The target is a DUF1697 domain-containing protein from Burkholderiales, and the sequence used here may be a single domain of it. Its binding site is built largely from loops, with adjoining strands and helices, and mixes exposed backbone and polar side chains with small hydrophobic patches.

Target sequence: MRYICLLRGINVSGHRKVTMKELLGMCTDLKFRNAVSYLQSGNLVLESTLKAAELESTMEREIADRFGYVDVSVMALTKAGLSAVIDGLPKQWREYDPSRLHFSFLKTAGAQAASTASKDYLPDEYAVGERVVYVHCPNGYGRTKLNNTFVERLTGTQATTRNWNTTHHLLELVAT

The starting design is a helical minibinder of 76 residues: QLGLSYDELEDMFLIVMDFVADKYKVKGEDKVLEDEEVKRKAVNDKELLDLLKENFGLEGKTPEIKKAIKEFFESQ

Here is the predicted structure of the unmutated complex.
Amino acid sequence: MRYICLLRGINVSGHRKVTMKELLGMCTDLKFRNAVSYLQSGNLVLESTLKAAELESTMEREIADRFGYVDVSVMALTKAGLSAVIDGLPKQWREYDPSRLHFSFLKTAGAQAASTASKDYLPDEYAVGERVVYVHCPNGYGRTKLNNTFVERLTGTQATTRNWNTTHHLLELVAT
Amino acid sequence: QLGLSYDELEDMFLIVMDFVADKYKVKGEDKVLEDEEVKRKAVNDKELLDLLKENFGLEGKTPEIKKAIKEFFESQ
Repeated sequence: MRYICLLRGINVSGHRKVTMKELLGMCTDLKFRNAVSYLQSGNLVLESTLKAAELESTMEREIADRFGYVDVSVMALTKAGLSAVIDGLPKQWREYDPSRLHFSFLKTAGAQAASTASKDYLPDEYAVGERVVYVHCPNGYGRTKLNNTFVERLTGTQATTRNWNTTHHLLELVAT
Repeated sequence: QLGLSYDELEDMFLIVMDFVADKYKVKGEDKVLEDEEVKRKAVNDKELLDLLKENFGLEGKTPEIKKAIKEFFESQ
């Protein structure tokens, strides 16, 4: 099975340093195949026979054992899972400027099914999916209240956010 | 030190990358990270620094913010 793995909490301002060479070496030792990384923020594409939840816990334990980082989270999606996230973007948002779209990936599925938009945050909007929150920020992510911390409070679970370009590049990598 | 949680730092660096790509007309975060001149301009960009101060309550902490952005770019 091919997976995208999103790491939360590595390489943050000189803390929890992990080189991509070290991370890929870890994947080799875990018997994951054809592992590649994209950017230093912890985006991996790899092959494993493990189910997603087992893959996540296996990587989290190995990161703790190798690097001492006990609070790094791993969120694993299959190729089909990432495709479903992208296809789940609200249809009316498909005409929005892609540079104003973000995907907050959730650690657990079944987050609260809030409305697709809240009028309290206009012109910014969010829509809750099964394992993602979609964010539209017309004035840029730097001016939105709908950041990663907001999403974690909204859903009660850990989240990590990627912009539209990174998300689609990861889909391209996992498809090849 | 900025006194930010790891979650807040992730948001800060997402803001940095979004802002830099938009302002300096760079098509993708990987292209920002490959461009030493853009990274140098970004660290000294007053509009970016002011945005971060407002978002995270970091008034008076310009040197600390610049250091954090430099460290982020170097870790990539």

Helix 1 of the binder supplies most of the starting interface. It lies against the target loop from Gly9 to Arg16 and the target stretch from Tyr141 to Thr149, with support from binder helices 2 and 4. Each round applies one or two mutations to the running best and is judged against it. All structures, gains, losses and neutral results described here are computed rather than measured.

Round 1 makes p.Asn55Glu in helix 4, which is predicted to diminish binding. Asn55 hydrogen bonds to the backbone of target Gly142, whereas the mutant cannot be placed reliably on the target. An amide can donate a hydrogen bond and a carboxylate cannot, so the loss of a donor beside this loop is a plausible cause.

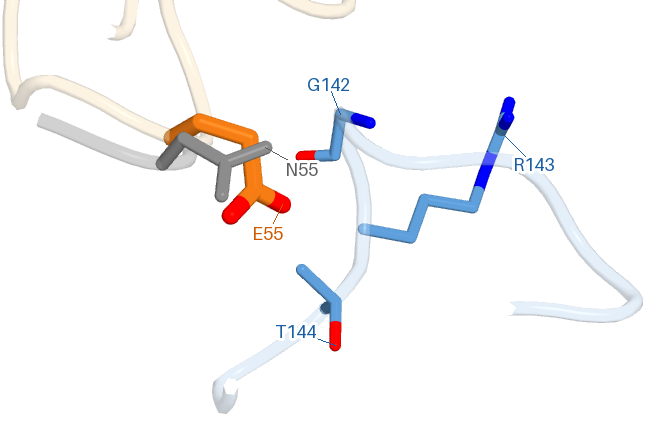
Close-up of p.Asn55Glu, with the old side chain in gray, the new one in orange, and target Gly142, Arg143 and Thr144 in blue. Dashes in these pictures mark polar contacts in a single prediction; the text follows the consensus of the predictions, so the two can differ.

Round 2 pairs p.Leu33Met in helix 2 with p.Leu51Met in helix 4, and the pair is predicted to be neutral. Leu33 only grazes target Leu39, and Met33 finds no lasting partner. Leu51 rests against target Gly142 and Arg143, while Met51 keeps only Gly142. Elsewhere, binder Asp18 gains hydrogen bonds to target His102 and Asn163, and binder Asp11 loses its bond to the backbone of target Thr149. These changes may offset one another, and neither mutation is kept.

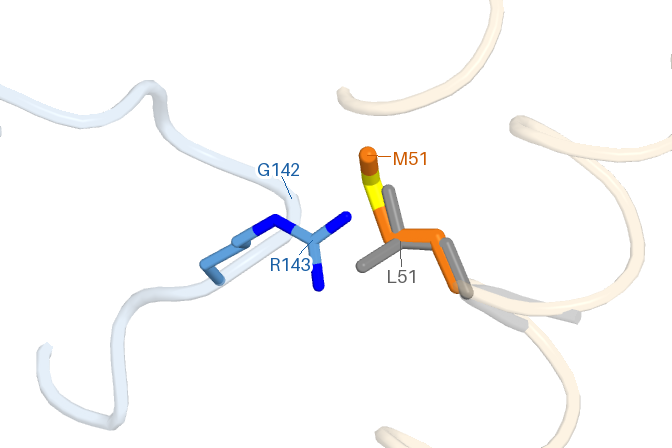
The p.Leu51Met mutation beside target Gly142 and Arg143.

In round 3, p.Glu10Trp and p.Leu14Thr, both in helix 1, give a predicted loss. Glu10 hydrogen bonds to the backbone of target Gly9, and Leu14 lies against target Tyr141 and Thr161. No dependable binding mode emerges for the mutant. An indole may be too bulky for the polar spot, or threonine too short to cover the tyrosine, but the two effects cannot be separated.

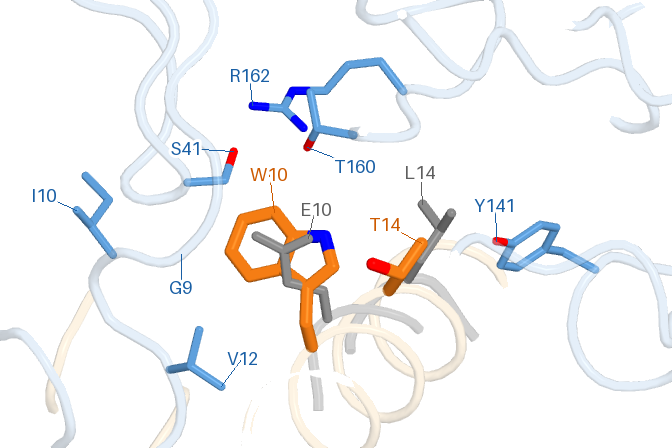
The p.Glu10Trp and p.Leu14Thr mutations among target residues including Gly9, Val12, Tyr141 and Thr160.

Round 4 introduces p.Tyr6Trp and p.Asp22Trp at opposite ends of helix 1, and is computed to be unfavorable. Tyr6 nestles against target Val12, His15 and Arg16, while Asp22 forms a salt bridge with target Arg100. The mutant's position on the target is uncertain. Tryptophan cannot preserve the charge pair, and its larger ring may also fit the loop less well than tyrosine does.

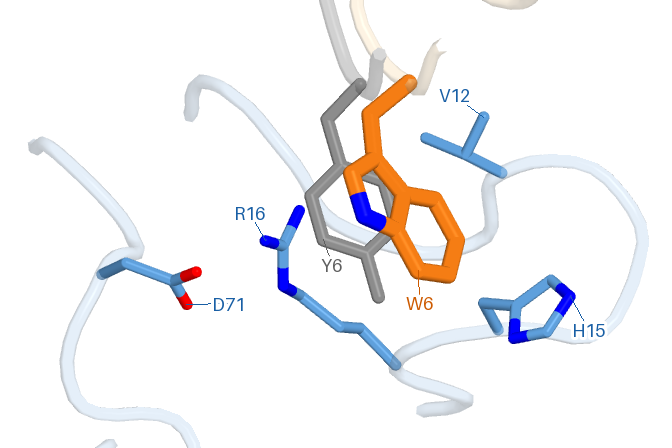
The p.Tyr6Trp mutation with target Val12, His15, Arg16 and Asp71.

Round 5 tests p.Tyr6Asp alone, which is predicted to be deleterious. The ring that covered target Val12, His15 and Arg16 is gone, and no convincing complex is modelled. Although aspartate could in principle pair with the arginine, the result suggests that this patch depends more on a broad packing surface.

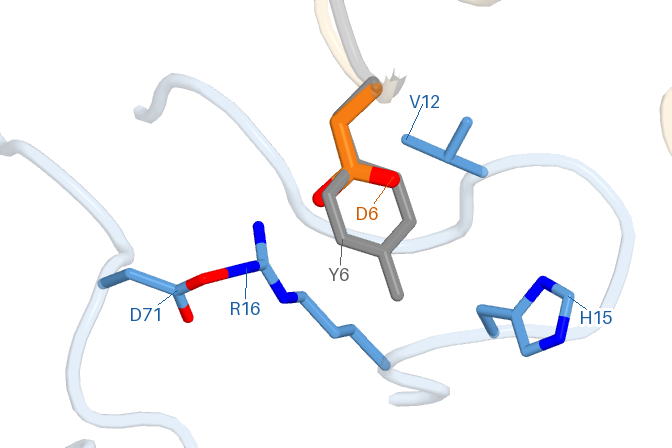
The p.Tyr6Asp variant laid onto the earlier design's pose, near target Val12, His15, Arg16 and Asp71.

Round 6 combines p.Asp11Ser in helix 1 with p.Leu51Ser, and is inferior by the score. Asp11 hydrogen bonds to target Tyr141 and to the backbone of Asn148 and Thr149, while Leu51 covers target Gly142 and Arg143. The double mutant has no well-defined placement. Serine may be too short for either job, though either mutation could account for the result.

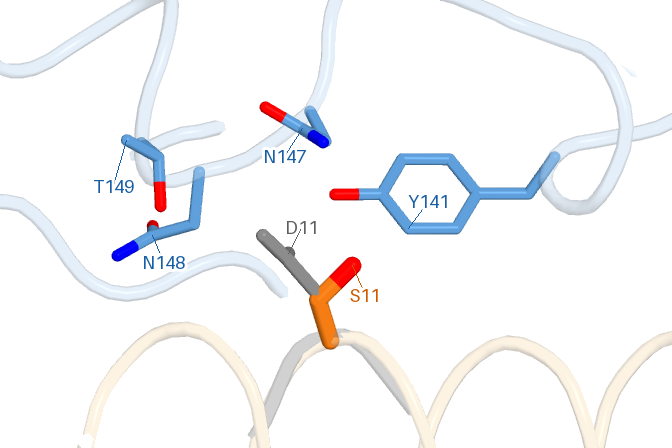
The p.Asp11Ser mutation overlaid on the earlier design's pose, with target Tyr141, Asn147, Asn148 and Thr149.

In round 7, p.Leu9Ile in helix 1 and p.Glu29Leu in helix 2 are together predicted to diminish binding. Leu9 touches target Val12 and Ser13, and Glu29 hydrogen bonds to target Asn163 and Thr166. The new side chains' contacts cannot be assigned with confidence. Leucine cannot make the glutamate's hydrogen bonds, and isoleucine branches closer to the backbone than leucine, so both mutations may contribute.

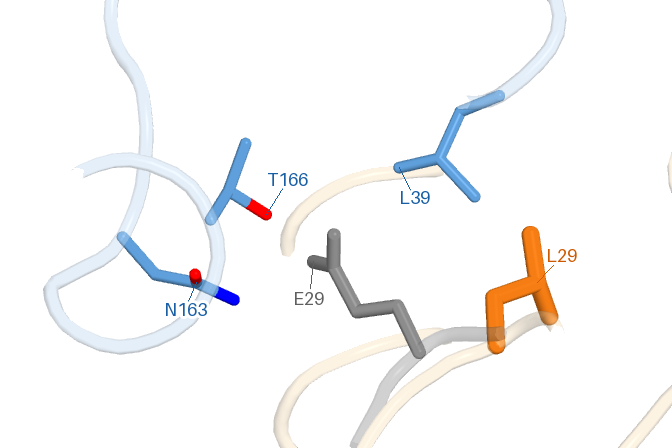
The p.Glu29Leu mutation near target Leu39, Asn163 and Thr166.

Round 8 brings in p.Asp11Tyr and p.Leu14Ser, for a predicted loss. Both original residues engage target Tyr141, Asp11 by hydrogen bonding and Leu14 by packing, and the mutant does not settle into a clear pose. Putting a large ring in the polar position while shrinking its hydrophobic neighbor probably spoils the fit around that tyrosine. The starting design is still the running best.

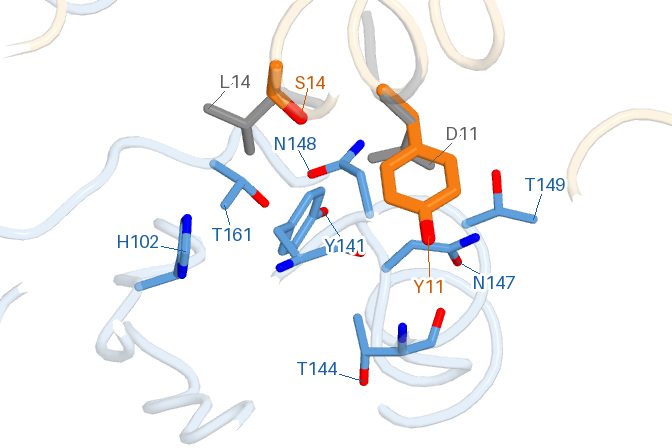
The p.Asp11Tyr and p.Leu14Ser variant laid onto the earlier design's pose, with target residues including Tyr141, Asn148, Thr149 and Thr161.

Round 9 makes p.Asp7Ser in helix 1, which is predicted to boost binding greatly. Asp7 forms a salt bridge with target Arg8 but also sits close to the negative charge of target Glu152. Ser7 instead hydrogen bonds to target Asn148 and to both the side chain and backbone of Thr149. Binder Glu71, in helix 5, also comes to rest on target Ser13. Relief of the repulsion, together with a well-placed hydroxyl, appears to be worth much more than the salt bridge. This design becomes the running best.

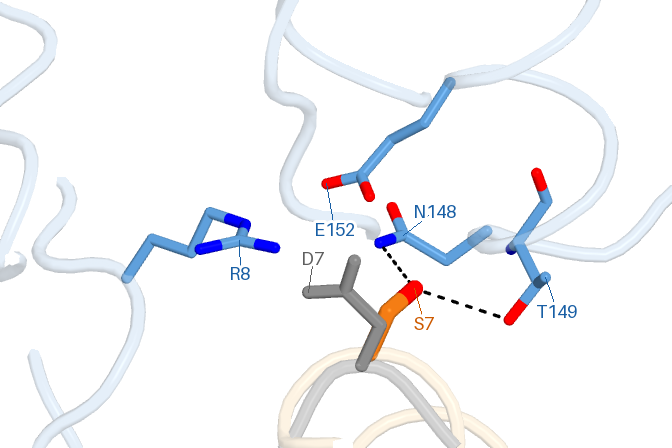
The p.Asp7Ser mutation with target Arg8, Asn148, Thr149 and Glu152.

Round 10 applies p.Ser7Asn and p.Ile15Leu, both in helix 1, and is computed to be strongly unfavorable. Asn7 leans on target Arg8 and makes none of the serine's hydrogen bonds. Ile15 touches target Tyr141 and Gly142, but Leu15 reaches only Gly142. The binder shifts, so that its Glu10 and Asp11 form salt bridges with target Arg8 and lose their respective hydrogen bonds to target Thr160 and Tyr141. Pairing with Arg8 again seems a poor substitute for the hydrogen-bond network, although neither mutation can be blamed alone.

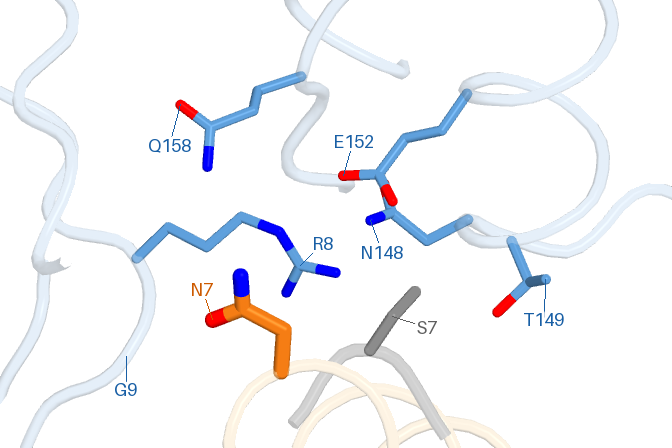
The p.Ser7Asn mutation among target residues including Arg8, Asn148, Thr149 and Glu152.

In round 11, p.Ile15Trp and p.Glu71Ala produce a large predicted loss. Ile15 fits against target Tyr141 and Gly142, and Glu71 against target Ser13, but the mutant yields no trustworthy complex. Tryptophan may crowd one loop, while alanine may fall short of the other.

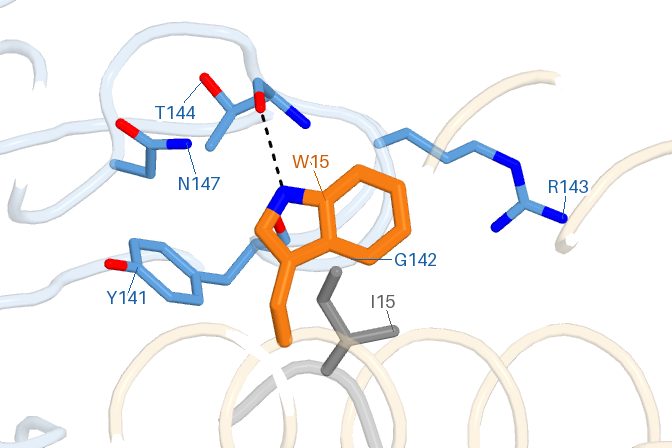
The p.Ile15Trp mutation beside target Tyr141 through Thr144 and Asn147.

Round 12 tests p.Asp11Met, which is predicted to be highly deleterious. In the running best, Asp11 hydrogen bonds to the side chains of target Tyr141 and Thr149 and to the backbone of Asn148 and Thr149. Met11 still lies against target Asn147, Asn148 and Thr149 but makes none of those bonds. Binder Ser7 also loses its bonds to target Thr149, and binder Glu10 its bond to target Thr160. Filling the space is apparently not enough, and the carboxylate probably helps hold its neighbors in position.

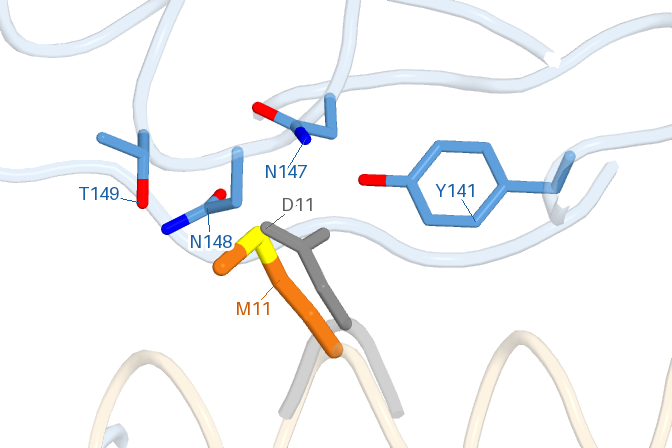
The p.Asp11Met mutation with target Tyr141, Asn147, Asn148 and Thr149.

Round 13 makes p.Leu51Trp, which is far inferior by the score. Leucine sits against target Gly142 and Arg143, and with tryptophan the binder's placement becomes unreliable. Since methionine is tolerated in round 2, the likely problem is a large, rigid ring where a medium-sized aliphatic chain fits.

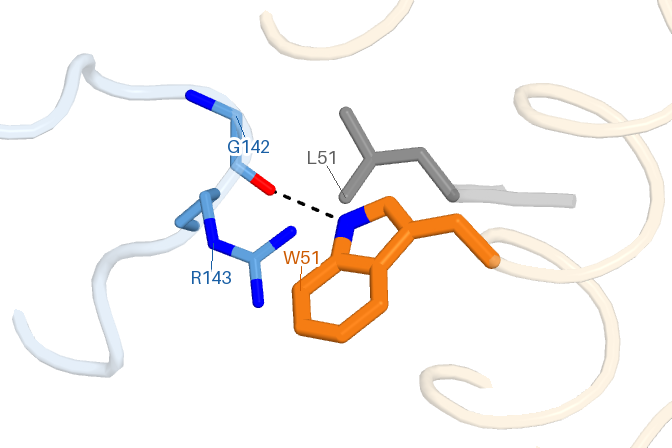
The p.Leu51Trp mutation next to target Gly142 and Arg143.

In round 14, p.Ser7Glu is predicted to diminish binding sharply. The hydroxyl that bonds to target Asn148 and Thr149 is removed, and no clear bound arrangement remains. Glutamate restores a negative charge at a position near target Glu152 and adds length, consistent with a preference here for a small, uncharged side chain.

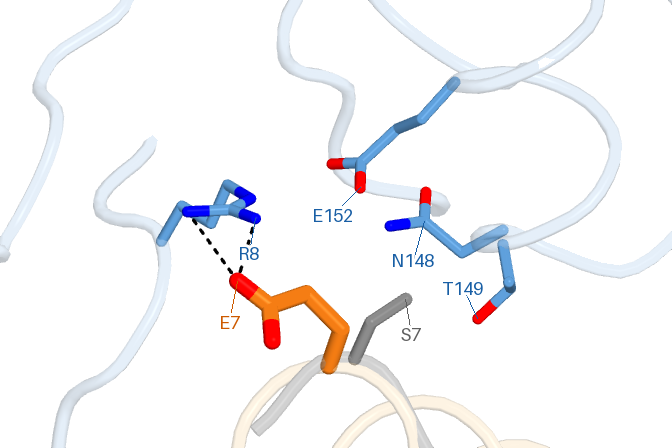
The p.Ser7Glu mutation with target Arg8, Asn148, Thr149 and Glu152.

Round 15 joins p.Asp11His to p.Glu29Leu, and the result is a large predicted loss. Asp11 holds its network around target Tyr141, Asn148 and Thr149, while Glu29 touches target Leu39 and hydrogen bonds to Thr166. The mutant's contacts are too uncertain to interpret. Histidine may copy a carboxylate poorly, but p.Glu29Leu is never tested alone, so its share is unknown.

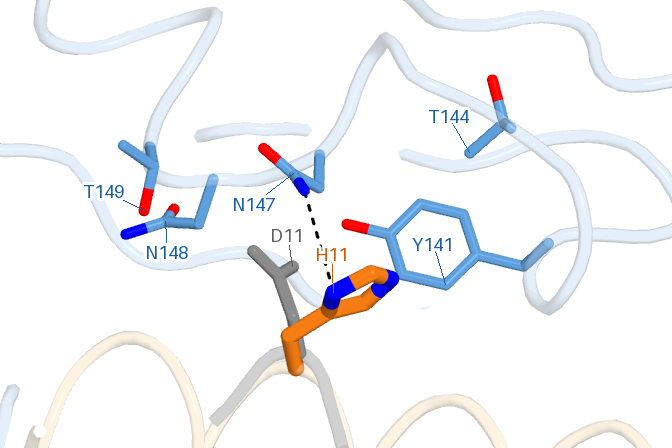
The p.Asp11His mutation among target Tyr141, Thr144, Asn147, Asn148 and Thr149.

Round 16 combines p.Asn55Gln with p.Ser75Asn in the C-terminal loop, and is predicted to be beneficial. The hydrogen bond from position 55 moves from the backbone of target Gly142 to that of Thr144. Ser75 only brushes target Asn11 and Gln40, whereas Asn75 settles against Asn11. Binder Glu10, Phe13 and Leu14 gain packing contacts, although Ser7 and Asp18 lose bonds to the target backbone and Asp18 loses a salt bridge to target Arg100.

Neither mutation can take sole credit. Still, glutamine is about the size of the glutamate in round 1, which suggests that a neutral amide matters more than length at position 55. Both mutations join Ser7 in the running best.

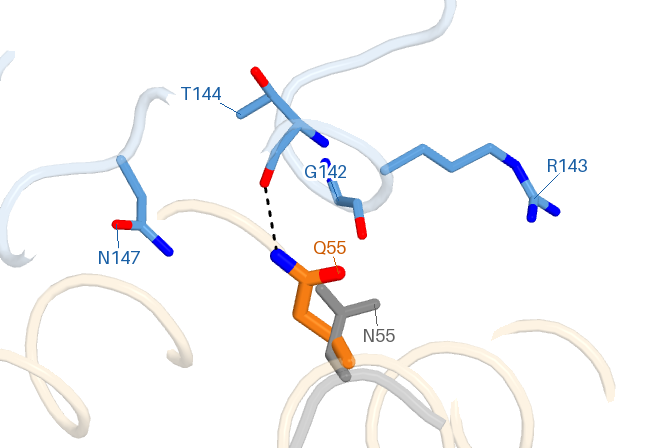
The p.Asn55Gln mutation beside target Gly142, Arg143, Thr144 and Asn147.

Round 17 introduces p.Phe13Gln and p.Asp18Glu in helix 1, and is computed to be favorable. Phe13 simply lies on target Val12 and Ser13. Gln13 keeps the Val12 contact and adds hydrogen bonds to the backbone of target Asn11 and Ser13 and to the Ser13 hydroxyl. Glu18 retains the aspartate's bonds to target His102 and Asn163 and also presses against His102.

Elsewhere, binder Ser7 and Asn75 gain bonds to the target backbone, while binder Leu9 and Leu14 lose contact with target Ser13 and His102, respectively. Glutamine plausibly satisfies polar loop groups that a phenyl ring can only cover, though its effect is not isolated from that of Glu18. Both mutations are carried forward.

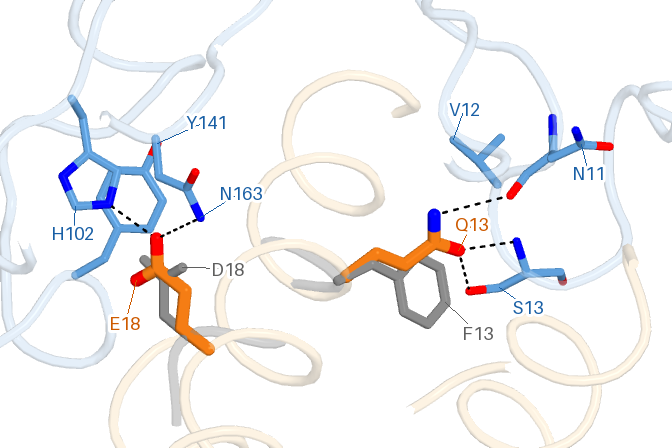
The p.Phe13Gln and p.Asp18Glu mutations with target Asn11, Val12, Ser13, His102, Tyr141 and Asn163.

The best design overall comes from round 17 and carries p.Asp7Ser, p.Phe13Gln, p.Asp18Glu, p.Asn55Gln and p.Ser75Asn. It shows a large predicted gain over the start, and its interface is modelled with confidence.

Final sequence: QLGLSYSELEDMQLIVMEFVADKYKVKGEDKVLEDEEVKRKAVNDKELLDLLKEQFGLEGKTPEIKKAIKEFFENQ

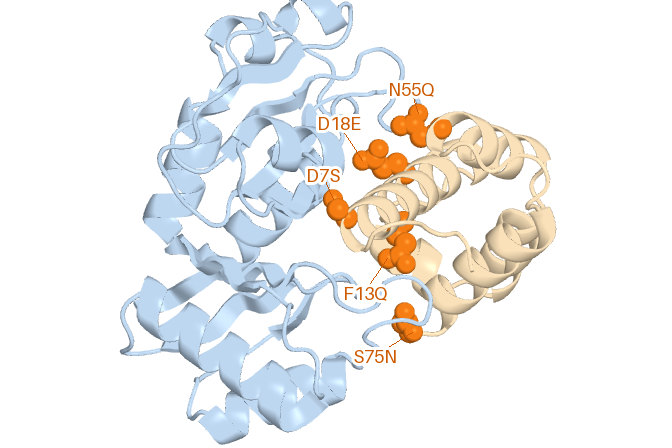
The whole final complex, with the target in pale blue, the binder in pale orange, and the side chains that differ from the start as orange spheres.

Against this target, the predictions favor a helix whose polar side chains hydrogen bond to exposed backbone and nearby polar groups. The clearest preferences are at binder positions 7 and 11: a small, neutral serine facing target Asn148 and Thr149, and an aspartate linking those residues with target Tyr141. Single mutations also support tyrosine at position 6, against target Val12, His15 and Arg16, and a medium-sized aliphatic residue at 51, against target Gly142 and Arg143.

Other preferences rest mainly on paired mutations and are less certain. The favored design has amides at binder positions 13, 55 and 75 to engage loop backbone, glutamates at 10, 18 and 29 to accept hydrogen bonds, and Leu14 and Ile15 to cover target Tyr141.

The predictions disfavor an acidic residue at position 7 or 55, any tested replacement of Asp11, and salt bridges to target Arg8 that come at the expense of the hydrogen-bond network. They also argue against adding bulk for its own sake, since every variant that places a tryptophan at the interface is predicted to bind less well.